Designing a minibinder against the DNA/RNA-binding protein Alba from Nitrososphaerota

Target sequence: MLNDETYEPQGHEQTEKSDESIVYIGNDPVMQSALEVLSILGNKKKITIKSKGNSIPNAVAVANIITEKMLNGNSKVEKINLDTDAAAGIGRMTSTIEIILLKI

Starting binder sequence: GLRLIRYKKLSDNVVEVILITDKGNEIILIYDYKTKELIIKFGDRTIVQTFDYEEFEEMIKKVVNQ

The two are predicted to dock like this:
């Protein structure tokens, strides 16, 4: 009588696919960045817009263009996170922002 | 980034702009300068929004000049 326990994985659920993506907003023109975000929302339900320092106003502008113009009535801001990045050492603290948008 | 694939006048007041990202995602914009209606096709969605002429031109100018 053989009583070996099998080590085989259960099912075919080895990967989970997120409907999320992350886009970093820097100094590119705001409309160009907004169109990039729009393109990603063609295939994703959620996008996280990240930015820091002097690029934060651009990230806010991109989010507003998406929710108030391009996808007005078809998107919303889920969450806004504000934080401080101190990884560059003492005296070099930088503000950071994450804006999470949902396609409705 | 974004790349312009096509800019085509469909009529005296209507233009079609097709853009593609580095990841191969396509955006189709159809703007009517007379009605100020912008048709946005992205993924499996088609949405209509109102854009002033200046807003649309600024958007396209930034993409074309990159």
């Amino acid at each position: 009588m053989l009583n070996d326990e099998t080590y085989e994985p259960q099912g075919h659920e080895q990967t989970e696919k997120s409907d999320e993506s992350i886009v970093y907003i820097g100094n590119d023109p705001v409309m160009q960045s907004a169109l990039e975000v729009l393109s990603i929302l063609g295939n994703k339900k959620k996008i996280t817009i990240k930015s820091k320092g002097n690029s934060i106003p651009n990230a806010v502008a991109v989010a507003n263009i998406i929710t108030e113009k391009m996808l007005n009535g078809n998107s919303k801001v889920e969450k806004i996170n504000l934080d401080t990045d101190a990884a560059a050492g003492i005296g070099r603290m930088t503000s950071t922002i994450e804006i999470i948008l949902l396609k409705i | 980034g974004l790349r312009l694939i096509r800019y085509k006048k469909l009529s005296d007041n209507v233009v079609e702009v097709i853009l593609i990202t580095d990841k191969g995602n396509e955006i189709i914009l159809i703007y009517d300068y007379k009605t100020k209606e912008l048709i946005i096709k992205f993924g499996d969605r088609t949405i209509v929004q109102t854009f002033d002429y200046e807003e649309f031109e600024e958007m396209i100018k930034k993409v074309v000049n990159q």

Binding was never measured, and every structure and outcome described here is a computed prediction.

Trial 1. The starting design served as the first template and received Phe42Ile in its fourth strand, where phenylalanine lay against target Leu38, Leu41, Gly42 and Leu71. The variant ranked higher and became the template. Isoleucine reached only target Leu38 and Gly42, but binder Ile40, Ile47 and Phe51 gained contacts with target Leu38, Leu71 and Met70, respectively. The smaller side chain probably let its neighbours settle closer.

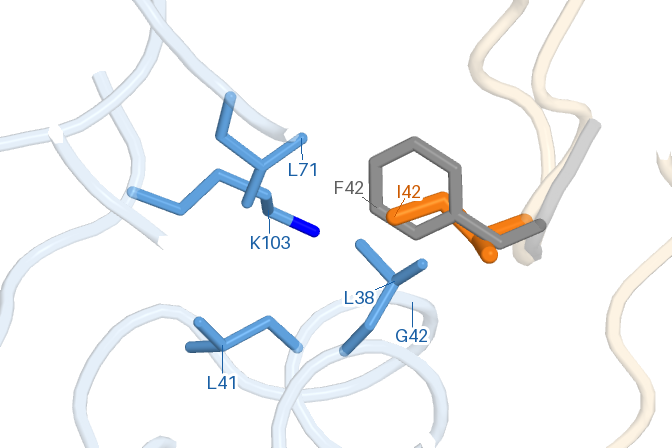
Phe42Ile, with the old side chain gray, the new one orange, and target Leu38, Leu41, Gly42, Leu71 and Lys103 blue. Here and below, any dashes link polar atoms that lie close in one sampled model; a bond that most other predictions lack is treated as absent in the text.

Trial 2. Leu19Gly removed a second-strand side chain that rested on Leu35, in a target helix. This design was a far poorer predicted binder. Glycine made no lasting contact, and the binder shifted. Losing hydrophobic cover and loosening the strand may both have contributed.

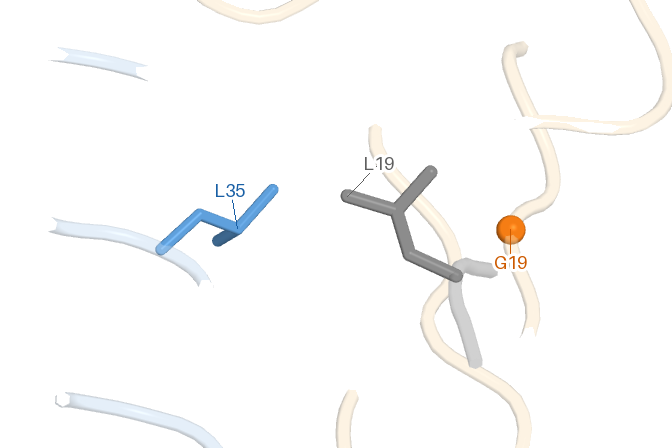
Leu19Gly beside target Leu35.

Trial 3. Ile40Leu/Glu55Asp changed a fourth-strand isoleucine touching target Leu38 and Met70, and a helix glutamate salt-bridged to target Lys69. The pair ranked far lower, and no binding arrangement was predicted with confidence. Leucine favors strands less than isoleucine, and aspartate has a shorter reach than glutamate, so either edit could have been responsible.

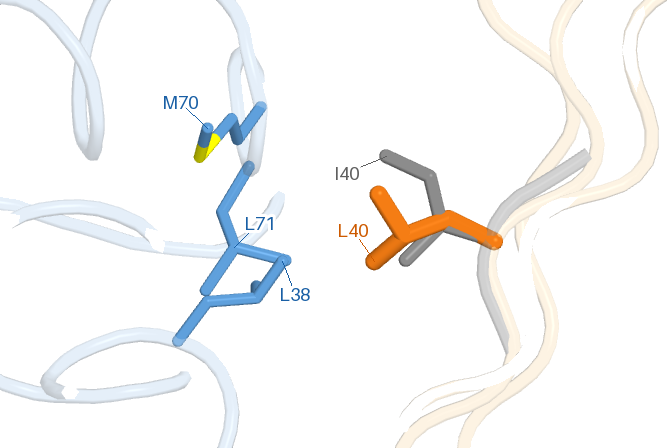
Ile40Leu overlaid on the template's pose, with target Leu38, Met70 and Leu71.

Trial 4. Arg45Ile replaced a fifth-strand arginine that lay against target Lys103, despite their like charges, and hydrogen-bonded to the backbone of target Ile104. The variant heavily underperformed in silico. Isoleucine touched target Gly42 instead, the binder moved, and its Leu19 and Asn25 lost contacts. A short hydrophobic side chain may have drawn the binder into a less favorable position.

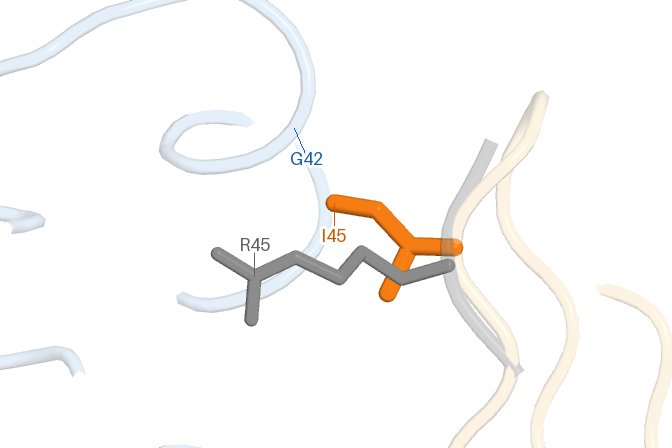
Arg45Ile near target Gly42, with the old binder overlaid on the new pose.

Trial 5. Ile27Arg/Met59Tyr altered a third-strand isoleucine touching target Leu35, Leu38 and Ser39, and a helix methionine touching target Met31, Leu35 and Met70. The result was expected to be a much weaker binder and could not be placed reliably. A charge or a bulky ring plausibly fitted this largely hydrophobic surface poorly, though their effects were not separated.

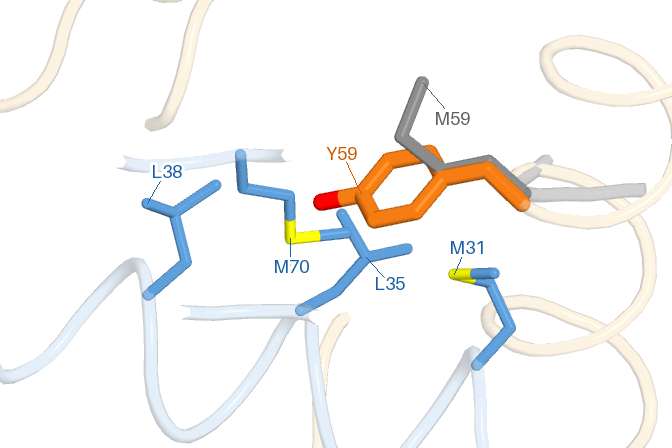
Met59Tyr overlaid on the template's pose, with target Met31, Leu35, Leu38 and Met70.

Trial 6. In the first strand, Leu2Met exchanged a leucine that contacted target Gln32 and Leu35. The design ranked far lower. Methionine met target Glu36 instead, and the binder shifted, separating its Ile40 from target Leu38. A compact, branched side chain may sit more securely on target Leu35 than a flexible one.

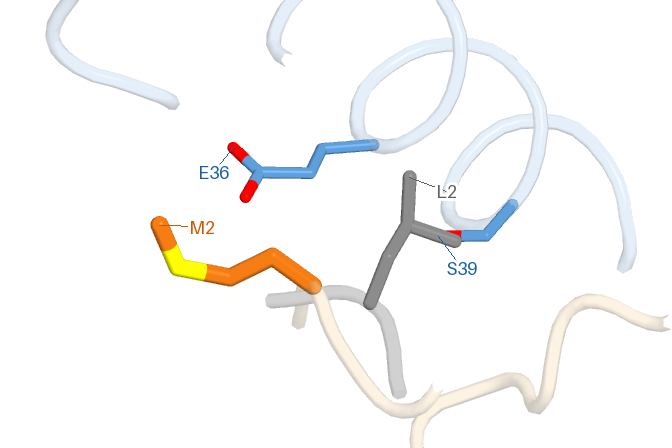
Leu2Met near target Glu36 and Ser39, with the old binder overlaid on the new pose.

Trial 7. Gln49Val/Met59Ala shortened two side chains. The fifth-strand glutamine had hydrogen-bonded to the target backbone at Lys69, Met70 and Asn72, while the methionine touched target Met31, Leu35 and Met70. This was a much poorer predicted binder, with no dependable placement. Lost hydrogen bonds, lost hydrophobic packing or both could explain it.

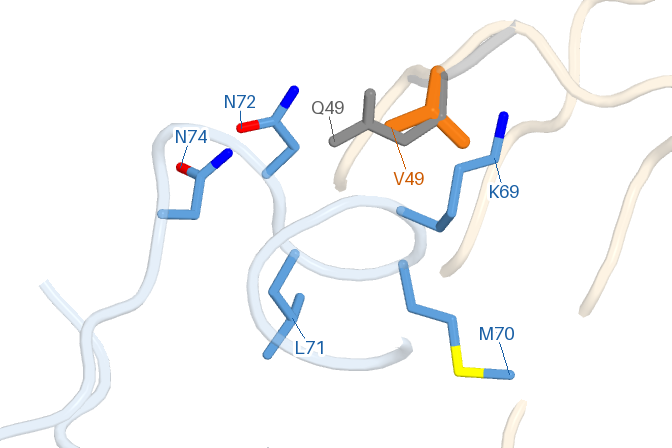
Gln49Val overlaid on the template's pose, with target Lys69, Met70, Leu71, Asn72 and Asn74.

Trial 8. Lys62Glu reversed the charge of a binder helix residue touching Pro29, in a target loop. The variant greatly outperformed the template in silico and replaced it. Glutamate kept that contact, and binder Glu58 now reached target Met31. A negative charge may suit the nearby start of a target helix, but the contacts alone hardly explain so large a gain.

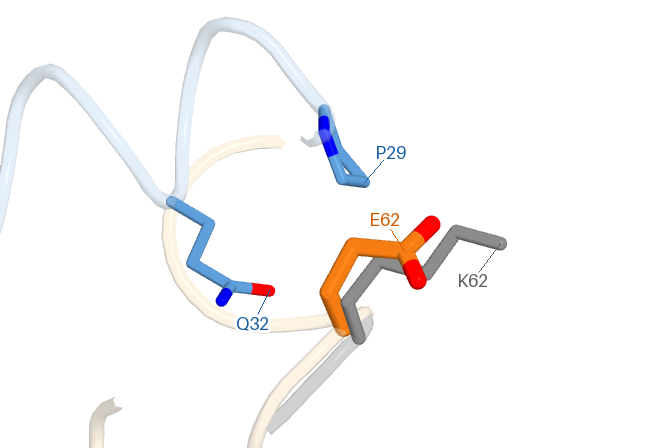
Lys62Glu beside target Pro29 and Gln32.

Trial 9. Lys23His changed a binder loop residue that had no consistent contact with the target. The design ranked far lower, and its position on Alba became uncertain. The contacts offer no explanation for this result.

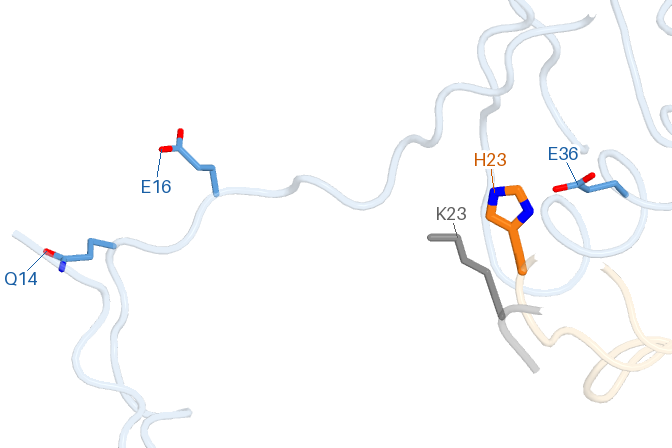
Lys23His with target Gln14, Glu16 and Glu36.

Trial 10. Phe51Val/Met59Leu replaced a fifth-strand ring lying on target Lys69 and Met70, along with the methionine spanning target Met31, Leu35 and Met70. The variant was expected to bind much more weakly, and no convincing complex emerged. Both replacements were hydrophobic but shorter, so one or both may have left gaps around target Met70.

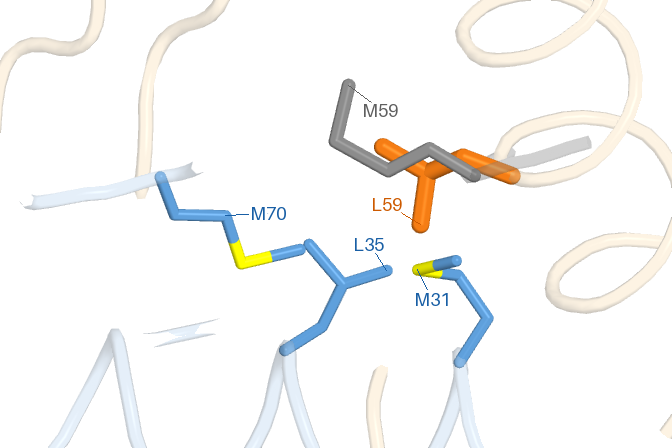
Met59Leu overlaid on the template's pose, with target Met31, Leu35 and Met70.

Trial 11. Lys23His/Glu55Arg combined the loop edit, at a site without a steady target partner, with a charge reversal of the glutamate paired with target Lys69. It ranked far below the template and gave no trustworthy arrangement. Arginine might repel that lysine, but Lys23His alone had already caused a large drop, leaving the second edit's effect unknown.

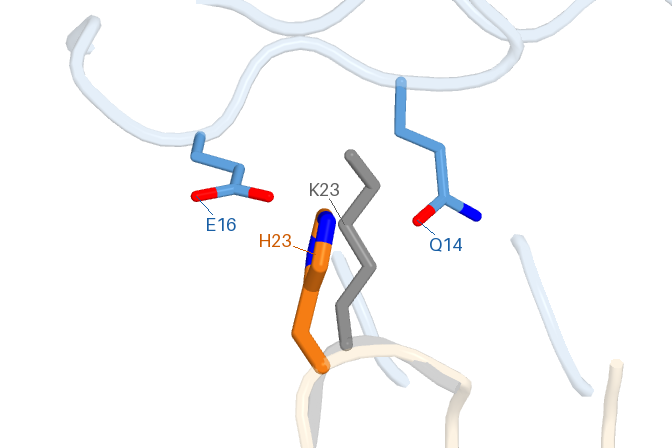
Lys23His overlaid on the template's pose, with target Gln14 and Glu16.

Trial 12. Gln49Arg changed the glutamine that, in this template, touched target Lys69 and Met70 and hydrogen-bonded to the backbone of target Asn72. The design underperformed by a wide margin in silico and could not be positioned confidently. Arginine may have been too long to reproduce glutamine's fit against the backbone, and it brought positive charge near target Lys69.

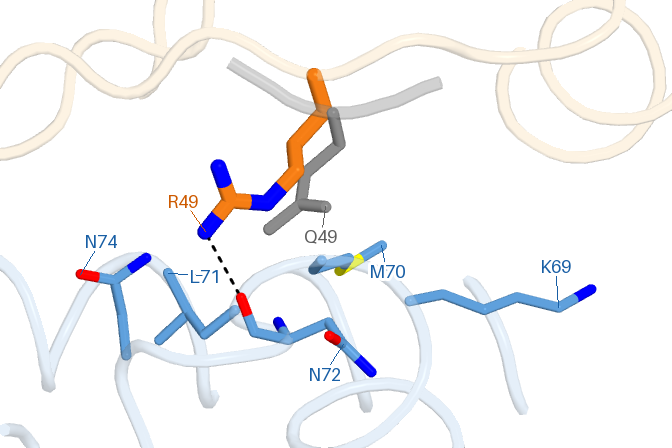
Gln49Arg beside target Lys69, Met70, Leu71, Asn72 and Asn74.

Trial 13. Met59Ala, now alone, trimmed the side chain contacting target Met31, Leu35 and Met70. It made a far poorer predicted binder. Alanine retained only target Met31, and new hydrogen bonds from binder Glu62 to the backbone of target Met31 and Gln32 did not compensate. Methionine's length was probably needed to span this hydrophobic patch.

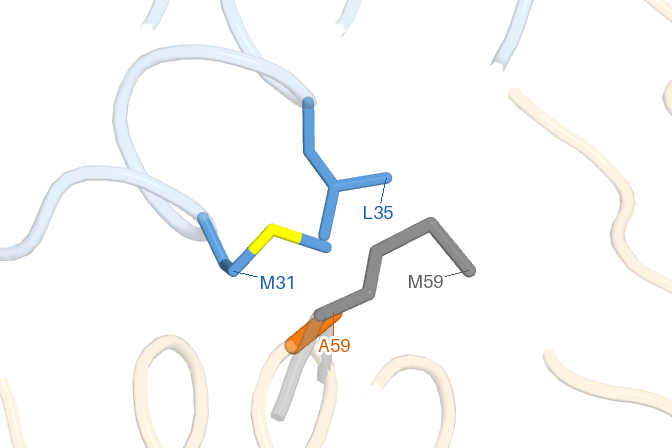
Met59Ala near target Met31 and Leu35, with the old binder overlaid on the new pose.

Trial 14. Arg45Trp/Thr50Asp altered two fifth-strand residues: the arginine contacting target Lys103 and Ile104, and a threonine whose backbone hydrogen-bonded to target Lys69. The variant ranked much lower, with no reliable binding geometry. Tryptophan's bulk or aspartate's low preference for strands could have been the cause, but neither edit was tested alone.

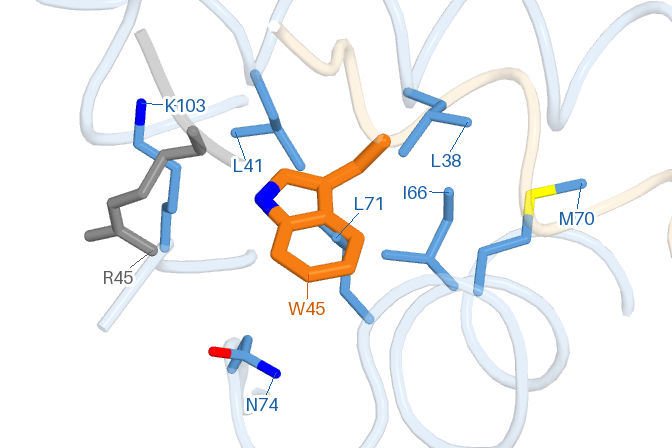
Arg45Trp overlaid on the template's pose, with target residues including Leu38, Leu41, Asn74 and Lys103.

Trial 15. Leu2Ile/Thr21Asn changed the leucine then touching target Gln32, Leu35 and Glu36, and a second-strand threonine that only grazed target Ser39. This was a better predicted binder and became the template. Isoleucine held on to target Gln32 and Leu35, while asparagine hydrogen-bonded to target Glu36 and Ser39. Those bonds are a plausible source of the gain, although the credit belongs to the pair.

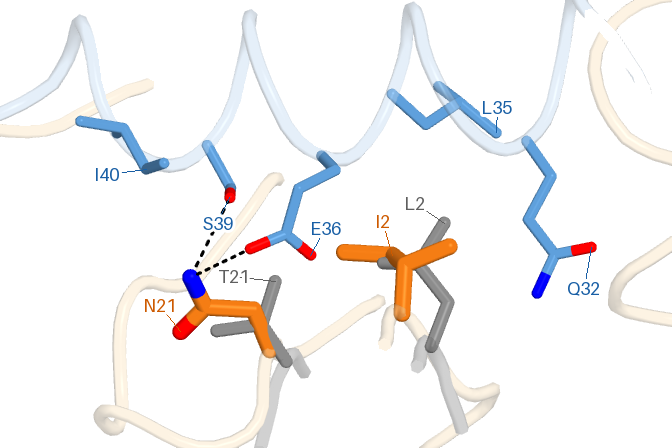
Leu2Ile/Thr21Asn beside target Gln32, Leu35, Glu36, Ser39 and Ile40.

Trial 16. Gln49Gly removed the side chain that lay on target Met70 and hydrogen-bonded to the target backbone there and at Asn72. The design was expected to be a far weaker binder. Glycine had no stable partner, and binder Glu55 lost its salt bridge, although binder Tyr53 and Phe56 reached target Met31. Glutamine's hydrogen bonds probably anchored this edge of the sheet.

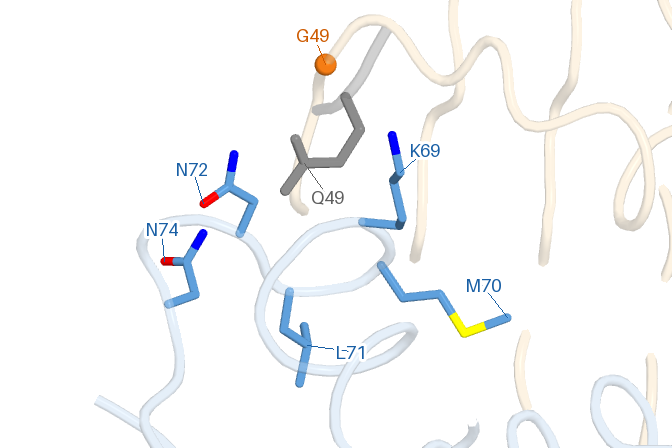
Gln49Gly beside target Lys69, Met70, Leu71, Asn72 and Asn74.

Trial 17. Arg45Glu reversed the charge of the residue lying against target Lys103 and bonding to the backbone of target Ile104. The variant ranked about the same, so the template was kept. Glutamate stayed against the lysine and formed a salt bridge with it, which perhaps offset the lost hydrogen bond.

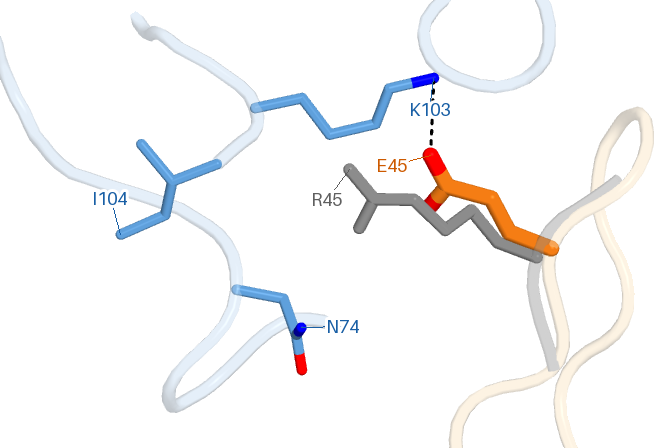
Arg45Glu beside target Asn74, Lys103 and Ile104.

The best design overall came from trial 15 and carried Leu2Ile/Thr21Asn/Phe42Ile/Lys62Glu. It ranked far higher than the starting design, and its interface was predicted with confidence.

Final binder sequence: GIRLIRYKKLSDNVVEVILINDKGNEIILIYDYKTKELIIKIGDRTIVQTFDYEEFEEMIKEVVNQ

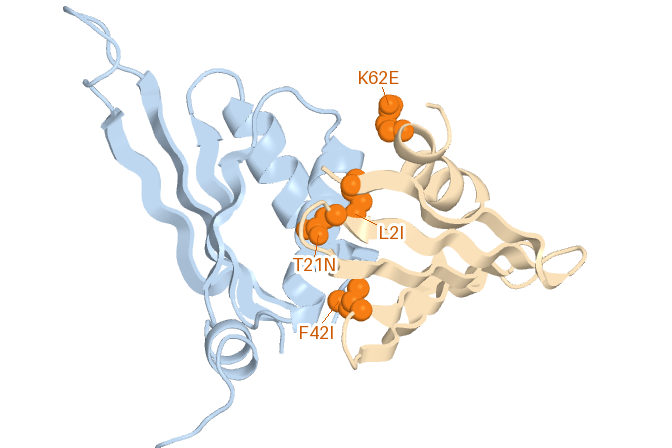
The final complex, with the target pale blue, the binder pale orange, and side chains that differ from the start as orange spheres.

The predictions favor a binder that covers Alba's Met31, Leu35, Leu38 and Met70 with closely fitting hydrophobic side chains. Binder Ile2, Leu19, Ile27, Ile40, Phe51 and Met59 supplied that cover, with single edits showing the value of Leu19 and Met59 most directly. Shape appeared to matter too: binder position 2 suited a branched residue, and position 42 did better with isoleucine than with phenylalanine.

Around this core, the predictions favor glutamine at binder position 49, bonding to the target backbone, and glutamate at 62, near target Pro29. Binder position 45 accepted a long side chain of either charge against target Lys103. Binder Asn21, facing target Glu36 and Ser39, and binder Glu55, facing target Lys69, look worth keeping, though neither was tested alone. The edits to avoid are those that strip side chains from binder positions 19, 49 or 59, or that place methionine at 2, isoleucine at 45, arginine at 49 or histidine at 23, even though that loop position made no steady contact with Alba.